The target is a histone deacetylase from Actinomycetes: MTTPVWYAAYGSNLSAQRFARYLEGGRAAGAQRTHPGARDATPPSGVRPVRLPGQVFFAGESSSWGGGVAYLDVAVQGEALGRAYRITDEQLADVVAQEMHREPGEIIDLPGVLAAQTLALGDGDYETLHVVGELDGEPVLTFTCPDGAAPQLGLAAPSRPYVEVIARGLLDAHDLQPREVLAYLEGLPGVRGEWTSADLRTTVLAAATAPA

The starting antibody Fv, with heavy (HC) and light (LC) chains each numbered sequentially: VH: DVQLQESGPSLVKPSQTLSLTCSVTGDSITNDIWSWIRKFPGNRLEYMGYVFGKSRAIYNPSLKSRISITRDTSKNQYYLDLNSVTTEDTATYYCANEKLEYWGQGTLVTVSA VL: DIVLTQSPATLSVTPGNSVSLSCRASQSVHDFLHWYQQKSHESPRLLIKYADELESGIPSRFRGRGRGTRFRLSINSVETEDFGMYFCQQSLGEIATFGGGTKLEIK

In silico complex, binder last:
Amino acid sequence: MTTPVWYAAYGSNLSAQRFARYLEGGRAAGAQRTHPGARDATPPSGVRPVRLPGQVFFAGESSSWGGGVAYLDVAVQGEALGRAYRITDEQLADVVAQEMHREPGEIIDLPGVLAAQTLALGDGDYETLHVVGELDGEPVLTFTCPDGAAPQLGLAAPSRPYVEVIARGLLDAHDLQPREVLAYLEGLPGVRGEWTSADLRTTVLAAATAPA
Amino acid sequence: DVQLQESGPSLVKPSQTLSLTCSVTGDSITNDIWSWIRKFPGNRLEYMGYVFGKSRAIYNPSLKSRISITRDTSKNQYYLDLNSVTTEDTATYYCANEKLEYWGQGTLVTVSA
Amino acid sequence: DIVLTQSPATLSVTPGNSVSLSCRASQSVHDFLHWYQQKSHESPRLLIKYADELESGIPSRFRGRGRGTRFRLSINSVETEDFGMYFCQQSLGEIATFGGGTKLEIK
Repeated sequence: MTTPVWYAAYGSNLSAQRFARYLEGGRAAGAQRTHPGARDATPPSGVRPVRLPGQVFFAGESSSWGGGVAYLDVAVQGEALGRAYRITDEQLADVVAQEMHREPGEIIDLPGVLAAQTLALGDGDYETLHVVGELDGEPVLTFTCPDGAAPQLGLAAPSRPYVEVIARGLLDAHDLQPREVLAYLEGLPGVRGEWTSADLRTTVLAAATAPA
Repeated sequence: DVQLQESGPSLVKPSQTLSLTCSVTGDSITNDIWSWIRKFPGNRLEYMGYVFGKSRAIYNPSLKSRISITRDTSKNQYYLDLNSVTTEDTATYYCANEKLEYWGQGTLVTVSA
Repeated sequence: DIVLTQSPATLSVTPGNSVSLSCRASQSVHDFLHWYQQKSHESPRLLIKYADELESGIPSRFRGRGRGTRFRLSINSVETEDFGMYFCQQSLGEIATFGGGTKLEIK
């Protein structure tokens, strides 16, 4: 028996088209990776913009994008922009497994994560679940680094294609103008001090004019 | 919260190098992009360039190879070097972040024999 | 280079009256146009960002408008503290440029 949850994305999965590959399988246009998909390929039963506690930062190295990977530091006072997908706990387990390059088929201890507000699914820096809110009486979950791990992750600037996908996702998910997306991204650790205003503006404008 | 303060000589002789320091407090220098701007007599402002990342810099083409902007993260400072100055380089020099939200107080540098 | 031309060069006004300052760009800068005030012996102060967004702490009597190549800064009911220089600045190019300034002075 599976339980509905809201999965909150704050990185490239702000793009509903890209997130769909984690459920349906296959390769997104222009991507190098082919996803196996989830055990249950049913599309999300709901999609909503959300605001998450904490701050997005970029660190480490993305095998898919090059450059830093988006993490959420839930300990920082702030508000991150996300997109929530109403899926099952089984589907969420398969999303995390694919992100970690593991085969779908794992099981989340949902009562445990709800009681403790966090649950590490493995030893990696990108496989800890966090409860970050509630939506329509159902938990909102995301995955990122373990509690307290964020200062230990080396900041790294995200690649241009990665920022473009995130910007497109923000424009699609939220009622924001390109300059508001620009202002949000410029403040994020990994971007600030590394991306010039000109490069970031160009990337956000390209995202705004890209086909849906 | 972020404060910037220029320091350096107020008088430089022609043909010498003008060297200024900007000290940043209230945030790490690695968290932003840092620039130099100058205001000439007659109120003309010129954006000179900026430094970011691991010692990357972008310069105003009008200053060509005369300008160097560098940073030292251990001191939380960044620097301006302007080579081969003339009396036309007499100006008030400001440090600021790239987006010009935070400005130093400015320092007048006079180039005179 | 993106050239910004400000007019008038000098504007004399009695406190309490309203004024409007102009900035013209040599090519479209979209809304990447910002306004600064500089009083004597002070650093420039950001007033308006992105053509029409009032910076935090700036009085609501300041208002920016425009897009593309034509921009204006309005000051409703000028106060004595408003006298000084006003500059527009574009952030579209890799290197920012400034207008030549408008001096707002007491009539």

All structures and effects described here come from a structure prediction model rather than measurement, so real binding may differ.

## Variant 1: HC E98D

HC E98 in CDR-H3 rests against target S197 and hydrogen bonds to both its side chain and its backbone. Shortening it to aspartate is predicted to be very harmful. The model can no longer place the antibody reliably, which suggests that the carboxylate needs the full reach of glutamate.

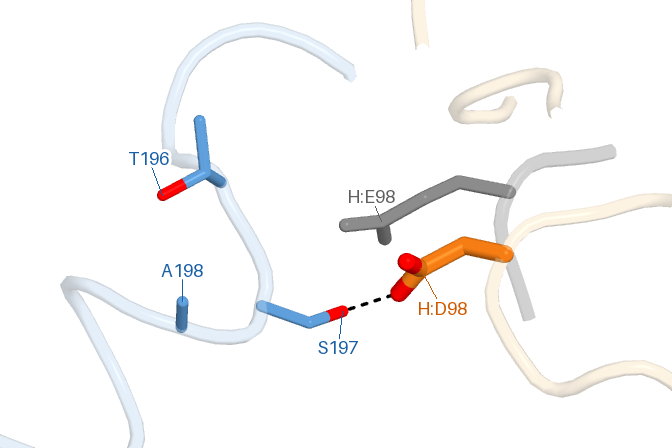
HC E98D near target T196, S197 and A198, with the old side chain gray, the new one orange and target residues blue. Here and below, any dashes link polar atoms that lie close in one sampled model; the discussion ignores those that don't recur across predictions.

## Variant 2: LC D52A

LC D52 in CDR-L2 only grazes target R179. Alanine here is predicted to be neutral and is not kept. It makes no lasting target contact, and HC R56 loses its hydrogen bond to the target E194 backbone. The aspartate probably contributes little in this pose.

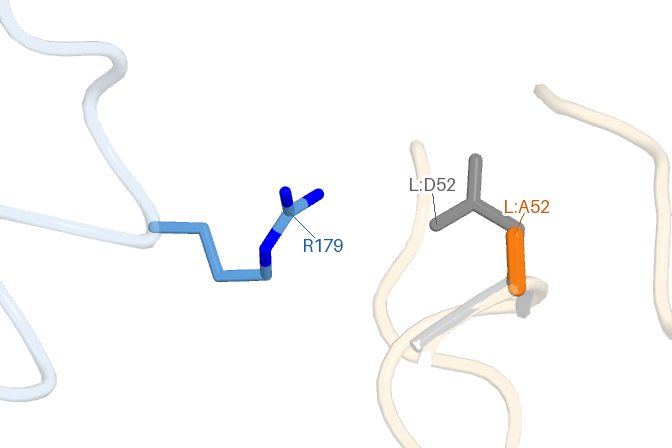
LC D52A beside target R179.

## Variant 3: HC N31W

This replacement puts tryptophan in CDR-H1, where HC N31 lightly brushes target R192 and G193. The modelled interface deteriorates sharply, and no dependable pose remains. A bulky indole may simply not fit so close to the target loop.

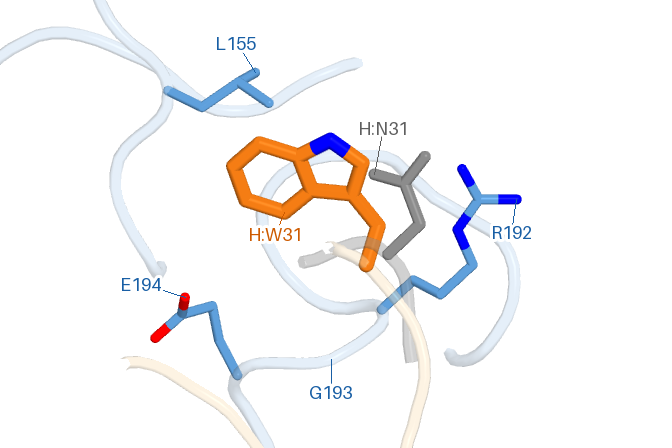
HC N31W with target L155, R192, G193 and E194.

## Variant 4: LC S91R

LC S91 in CDR-L3 hydrogen bonds to target R201 through its backbone. With arginine, predicted affinity is about the same, so serine stays. The backbone bond survives, as it needs no particular side chain. The new positive charge sits close to target R201, apparently at little net cost.

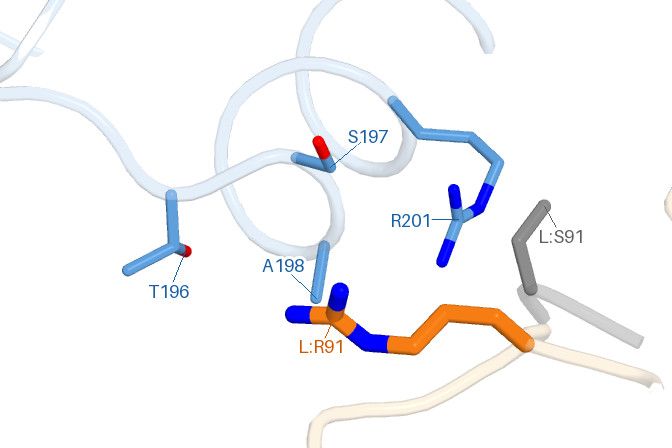
LC S91R with target T196, S197, A198 and R201.

## Variant 5: HC K99N

HC K99 in CDR-H3 forms a salt bridge with E186 on a target helix. The asparagine variant is predicted to bind far worse, and its placement becomes uncertain. A short, neutral amide cannot reproduce the charge pair, which is the likely cause.

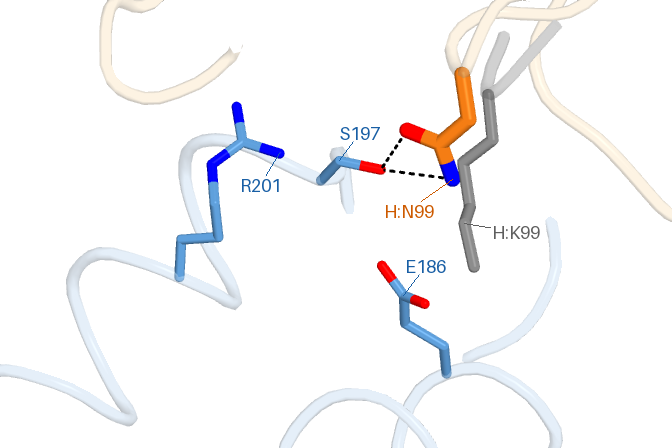
HC K99N with target E186, S197 and R201.

## Variant 6: HC R56P

HC R56 in CDR-H2 holds target E194 through a salt bridge and a hydrogen bond to its backbone. Proline is predicted to be strongly deleterious, leaving no trustworthy pose. It removes the charge and also constrains the binder's backbone, and either effect could be responsible.

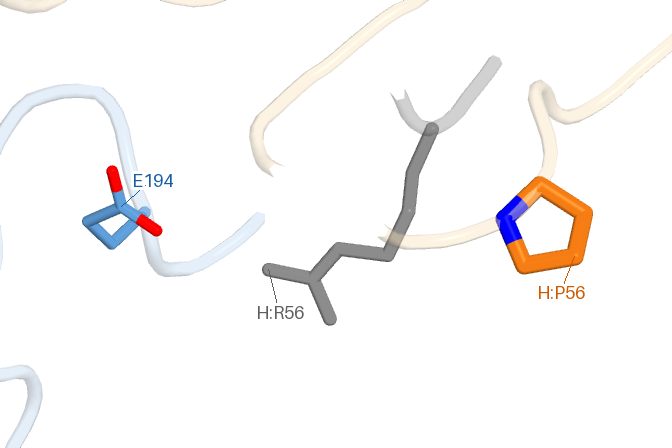
HC R56P beside target E194.

## Variant 7: LC S91N

Asparagine now replaces LC S91, whose backbone bonds to target R201. The modelled interface improves, and this variant becomes the current lead. LC N91 keeps the bond and also lies against R201. Elsewhere, LC F32 gains contact with target L182, while HC R56 loses its bond to the target E194 backbone. Closer packing without added charge plausibly explains why asparagine gains where arginine does not.

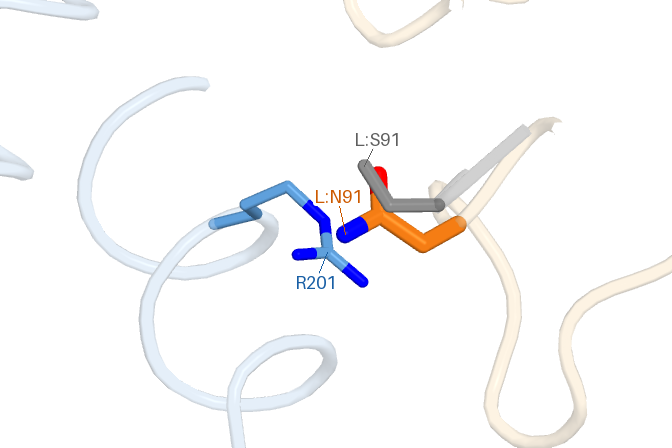
LC S91N beside target R201.

## Variant 8: HC D32N

HC D32 in CDR-H1 has only a glancing contact with target G193. Turning the acid into an amide is predicted to be harmful, and the replacement is dropped. HC N32 touches G193 just as lightly, so the contacts do not explain the loss.

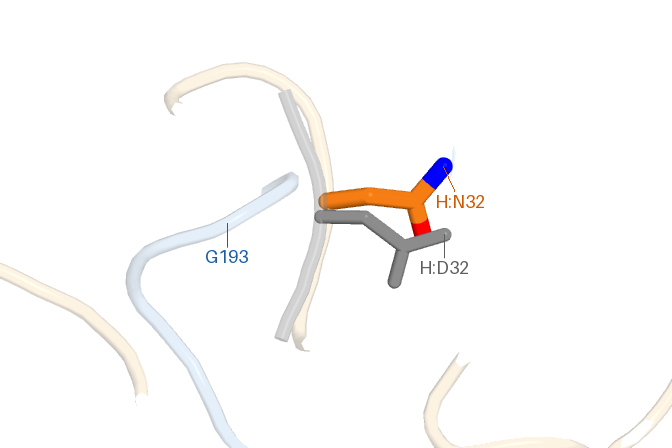
HC D32N beside target G193.

## Variant 9: HC Y50T

HC Y50 in CDR-H2 lies against target T196. Predicted affinity is lower with threonine, and the model does not settle on a pose. The small branched side chain probably cannot fill the space that the ring occupies.

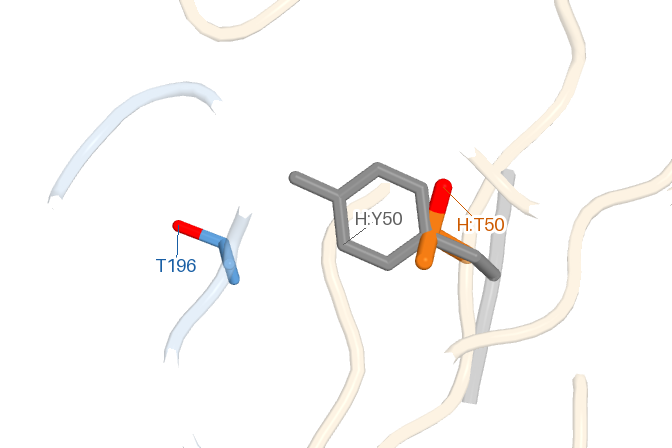
HC Y50T beside target T196.

## Variant 10: HC T30S

HC T30 in CDR-H1 skims target R192 and G193, and serine removes just one methyl group from it. The variant is predicted to bind worse than the current lead. The same faint contacts persist, so the interface offers no clear reason.

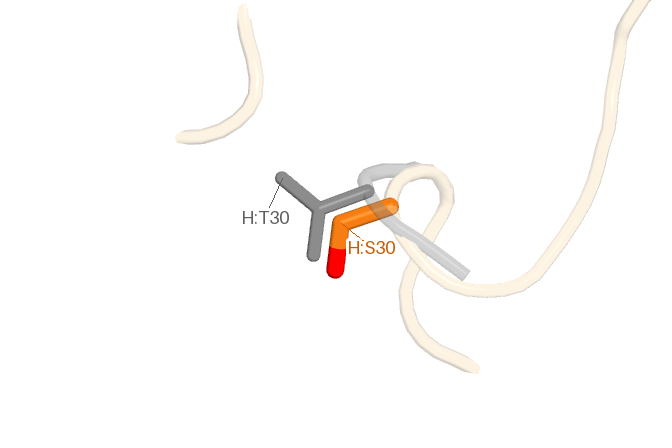
HC T30S, with no target residue close enough to be drawn.

## Variant 11: LC F32L

LC F32 in CDR-L1 lies across target L182, R201 and L205. Leucine is predicted to be beneficial and joins LC S91N in the current lead. Of the three contacts, it keeps only R201. Target R179 also loses a backbone hydrogen bond from LC Y50 and a salt bridge with LC D52, and HC K99 sits less snugly on target E186. These losses do not account for the gain, though a smaller side chain may be easier to accommodate.

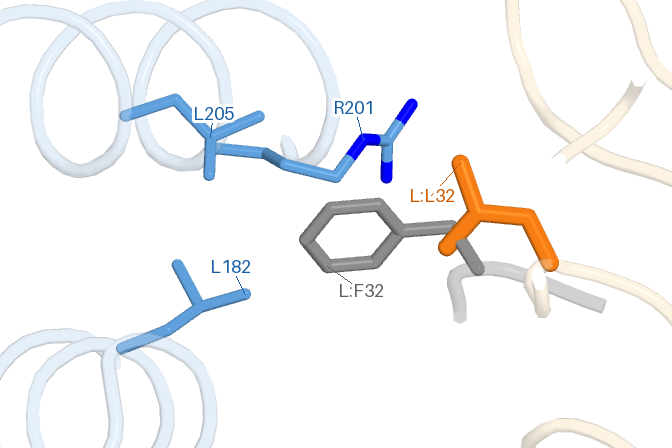
LC F32L with target L182, R201 and L205.

## Variant 12: LC L32H

The new LC L32, resting on target R201, is changed to histidine. Predicted affinity is far lower, so leucine stays. The complex has no reliable arrangement, perhaps because a polar imidazole suits the aliphatic stretch of R201 less well than leucine or phenylalanine does.

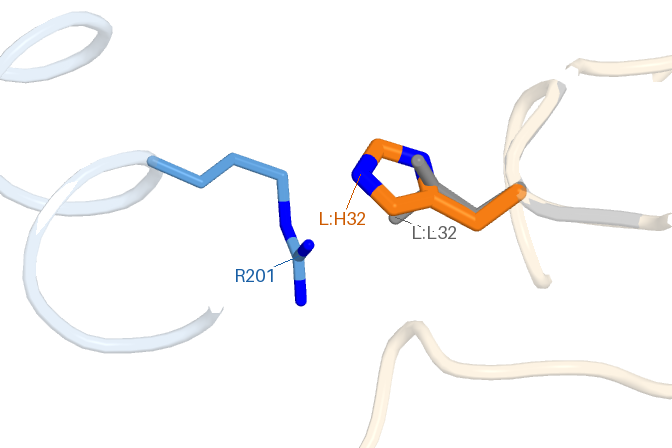
LC L32H laid onto the earlier design's pose, beside target R201.

## Variant 13: LC L92Y

LC L92 in CDR-L3 uses its backbone to hydrogen bond with target R201. Tyrosine here is predicted to be highly deleterious, and the model cannot dock the variant with confidence. Tyrosine could in principle make the same bond, so the ring may crowd the site or shift the loop.

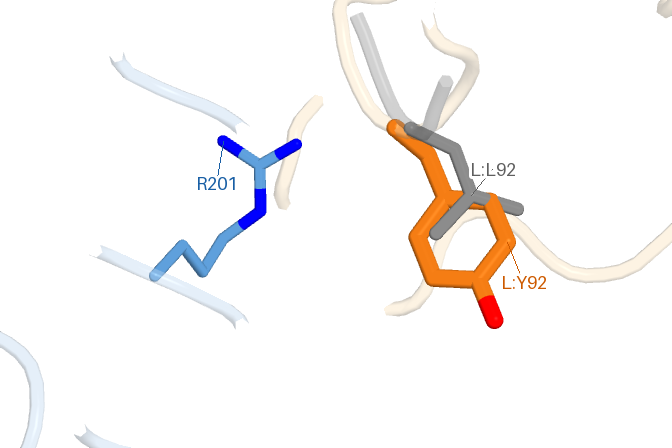
LC L92Y overlaid on the earlier design's pose, beside target R201.

## Variant 14: HC K99Y

Tyrosine replaces HC K99, the salt bridge partner of target E186. The modelled interface deteriorates, and lysine is retained. HC Y99 hydrogen bonds to E186 and lies against it and target R192 and S197. HC D32 and HC E101 gain salt bridges to target R192, while HC N31 loses its packing there. As asparagine also fares poorly, the positive charge facing E186 seems to be worth more than these added contacts.

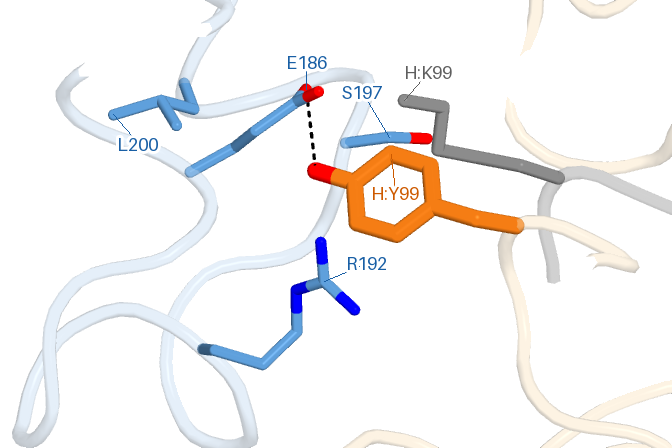
HC K99Y with target E186, R192, S197 and L200.

## Variant 15: HC F52K

HC F52 in CDR-H2 leans on target T196. With lysine, the antibody is predicted to bind far better, and this becomes the current lead. HC K52 lies along target E194 and hydrogen bonds to its backbone. E194 also gains packing from HC I33 and a salt bridge with HC R56. HC E98 shifts its packing from target S197 to T196, and LC D31 and LC Y50 give up contacts with target R179. A flexible, positive hydrogen bond donor probably suits this acidic spot better than a phenyl ring.

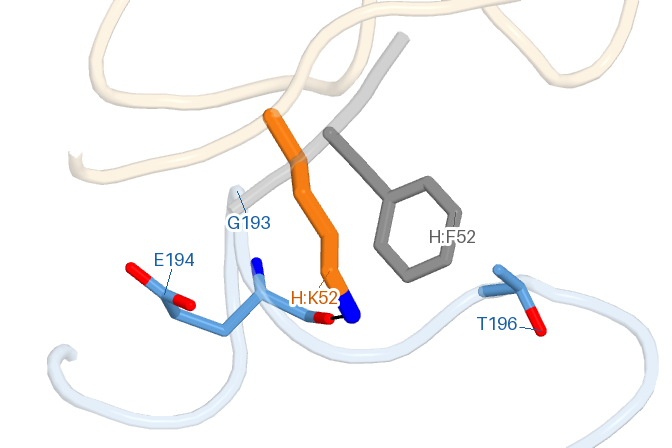
HC F52K with target G193, E194 and T196.

## Variant 16: HC E101D

HC E101 in CDR-H3 has no persistent contact with the target. Aspartate is predicted to be harmless, but brings no gain and is not kept. It too stays clear of the target, which is probably why the shortening that is so costly at HC E98 is tolerated here.

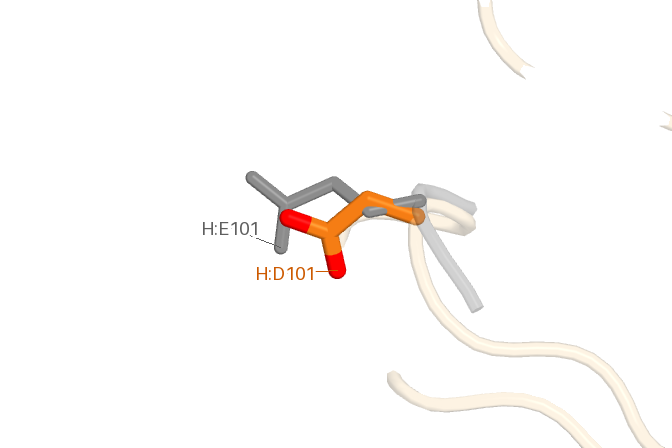
HC E101D, with no target residue near enough to show.

## Variant 17: LC Y50E

LC Y50 in CDR-L2 now sits against target R201. Replacing it with glutamate lowers predicted affinity. LC E50 still touches R201 but forms no salt bridge with it. The ring likely offers a better packing surface, and another acid may be unwelcome where LC D31 and LC E53 already pair with that arginine.

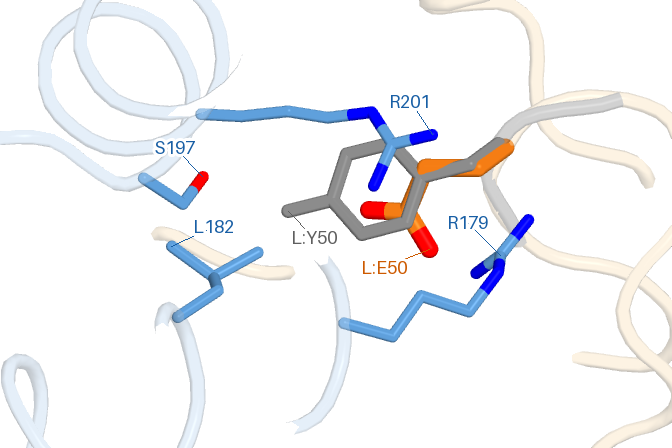
LC Y50E with target R179, L182, S197 and R201.

## What the predictions favor

The best design carries LC S91N, LC F32L and HC F52K. It has a confidently modelled interface and is predicted to bind far better than the start.

Its sequence is: VH: DVQLQESGPSLVKPSQTLSLTCSVTGDSITNDIWSWIRKFPGNRLEYMGYVKGKSRAIYNPSLKSRISITRDTSKNQYYLDLNSVTTEDTATYYCANEKLEYWGQGTLVTVSA VL: DIVLTQSPATLSVTPGNSVSLSCRASQSVHDLLHWYQQKSHESPRLLIKYADELESGIPSRFRGRGRGTRFRLSINSVETEDFGMYFCQQNLGEIATFGGGTKLEIK

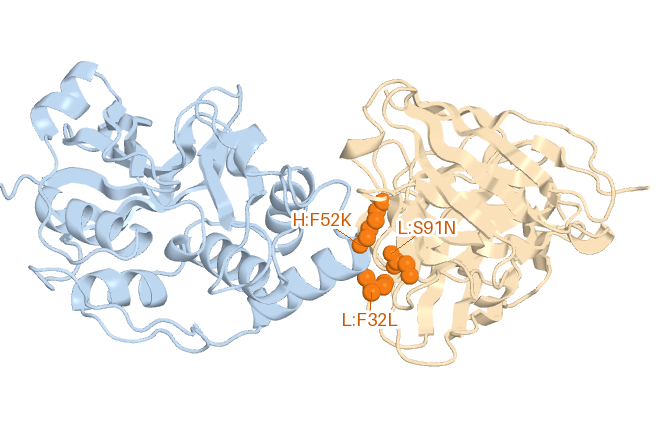
The whole final complex, with the target pale blue, the binder pale orange and side chains that differ from the start as orange spheres.

On the heavy chain, the predictions favor long, charged side chains: HC K52 and HC R56 at target E194, HC K99 at target E186, and HC E98 reaching target S197. HC I33 and HC Y50 supply nonpolar bulk against target T196. HC N31 hydrogen bonds to target R192, and HC G53 pairs backbone to backbone with target G193.

The light chain mainly surrounds target R201. The favored arrangement combines aliphatic LC L32, aromatic LC Y50 and the acids LC D31 and LC E53, while the amide-bearing LC N91 ends up hydrogen bonded to target S197.

The predictions argue against shortening HC E98, removing the charge of HC K99, placing proline at HC 56 or histidine at LC 32, and trading either chain's Y50 for a smaller polar residue. Large aromatics are disfavored at HC 31 and LC 92, and even conservative replacements at HC T30 and HC D32 carry a predicted cost.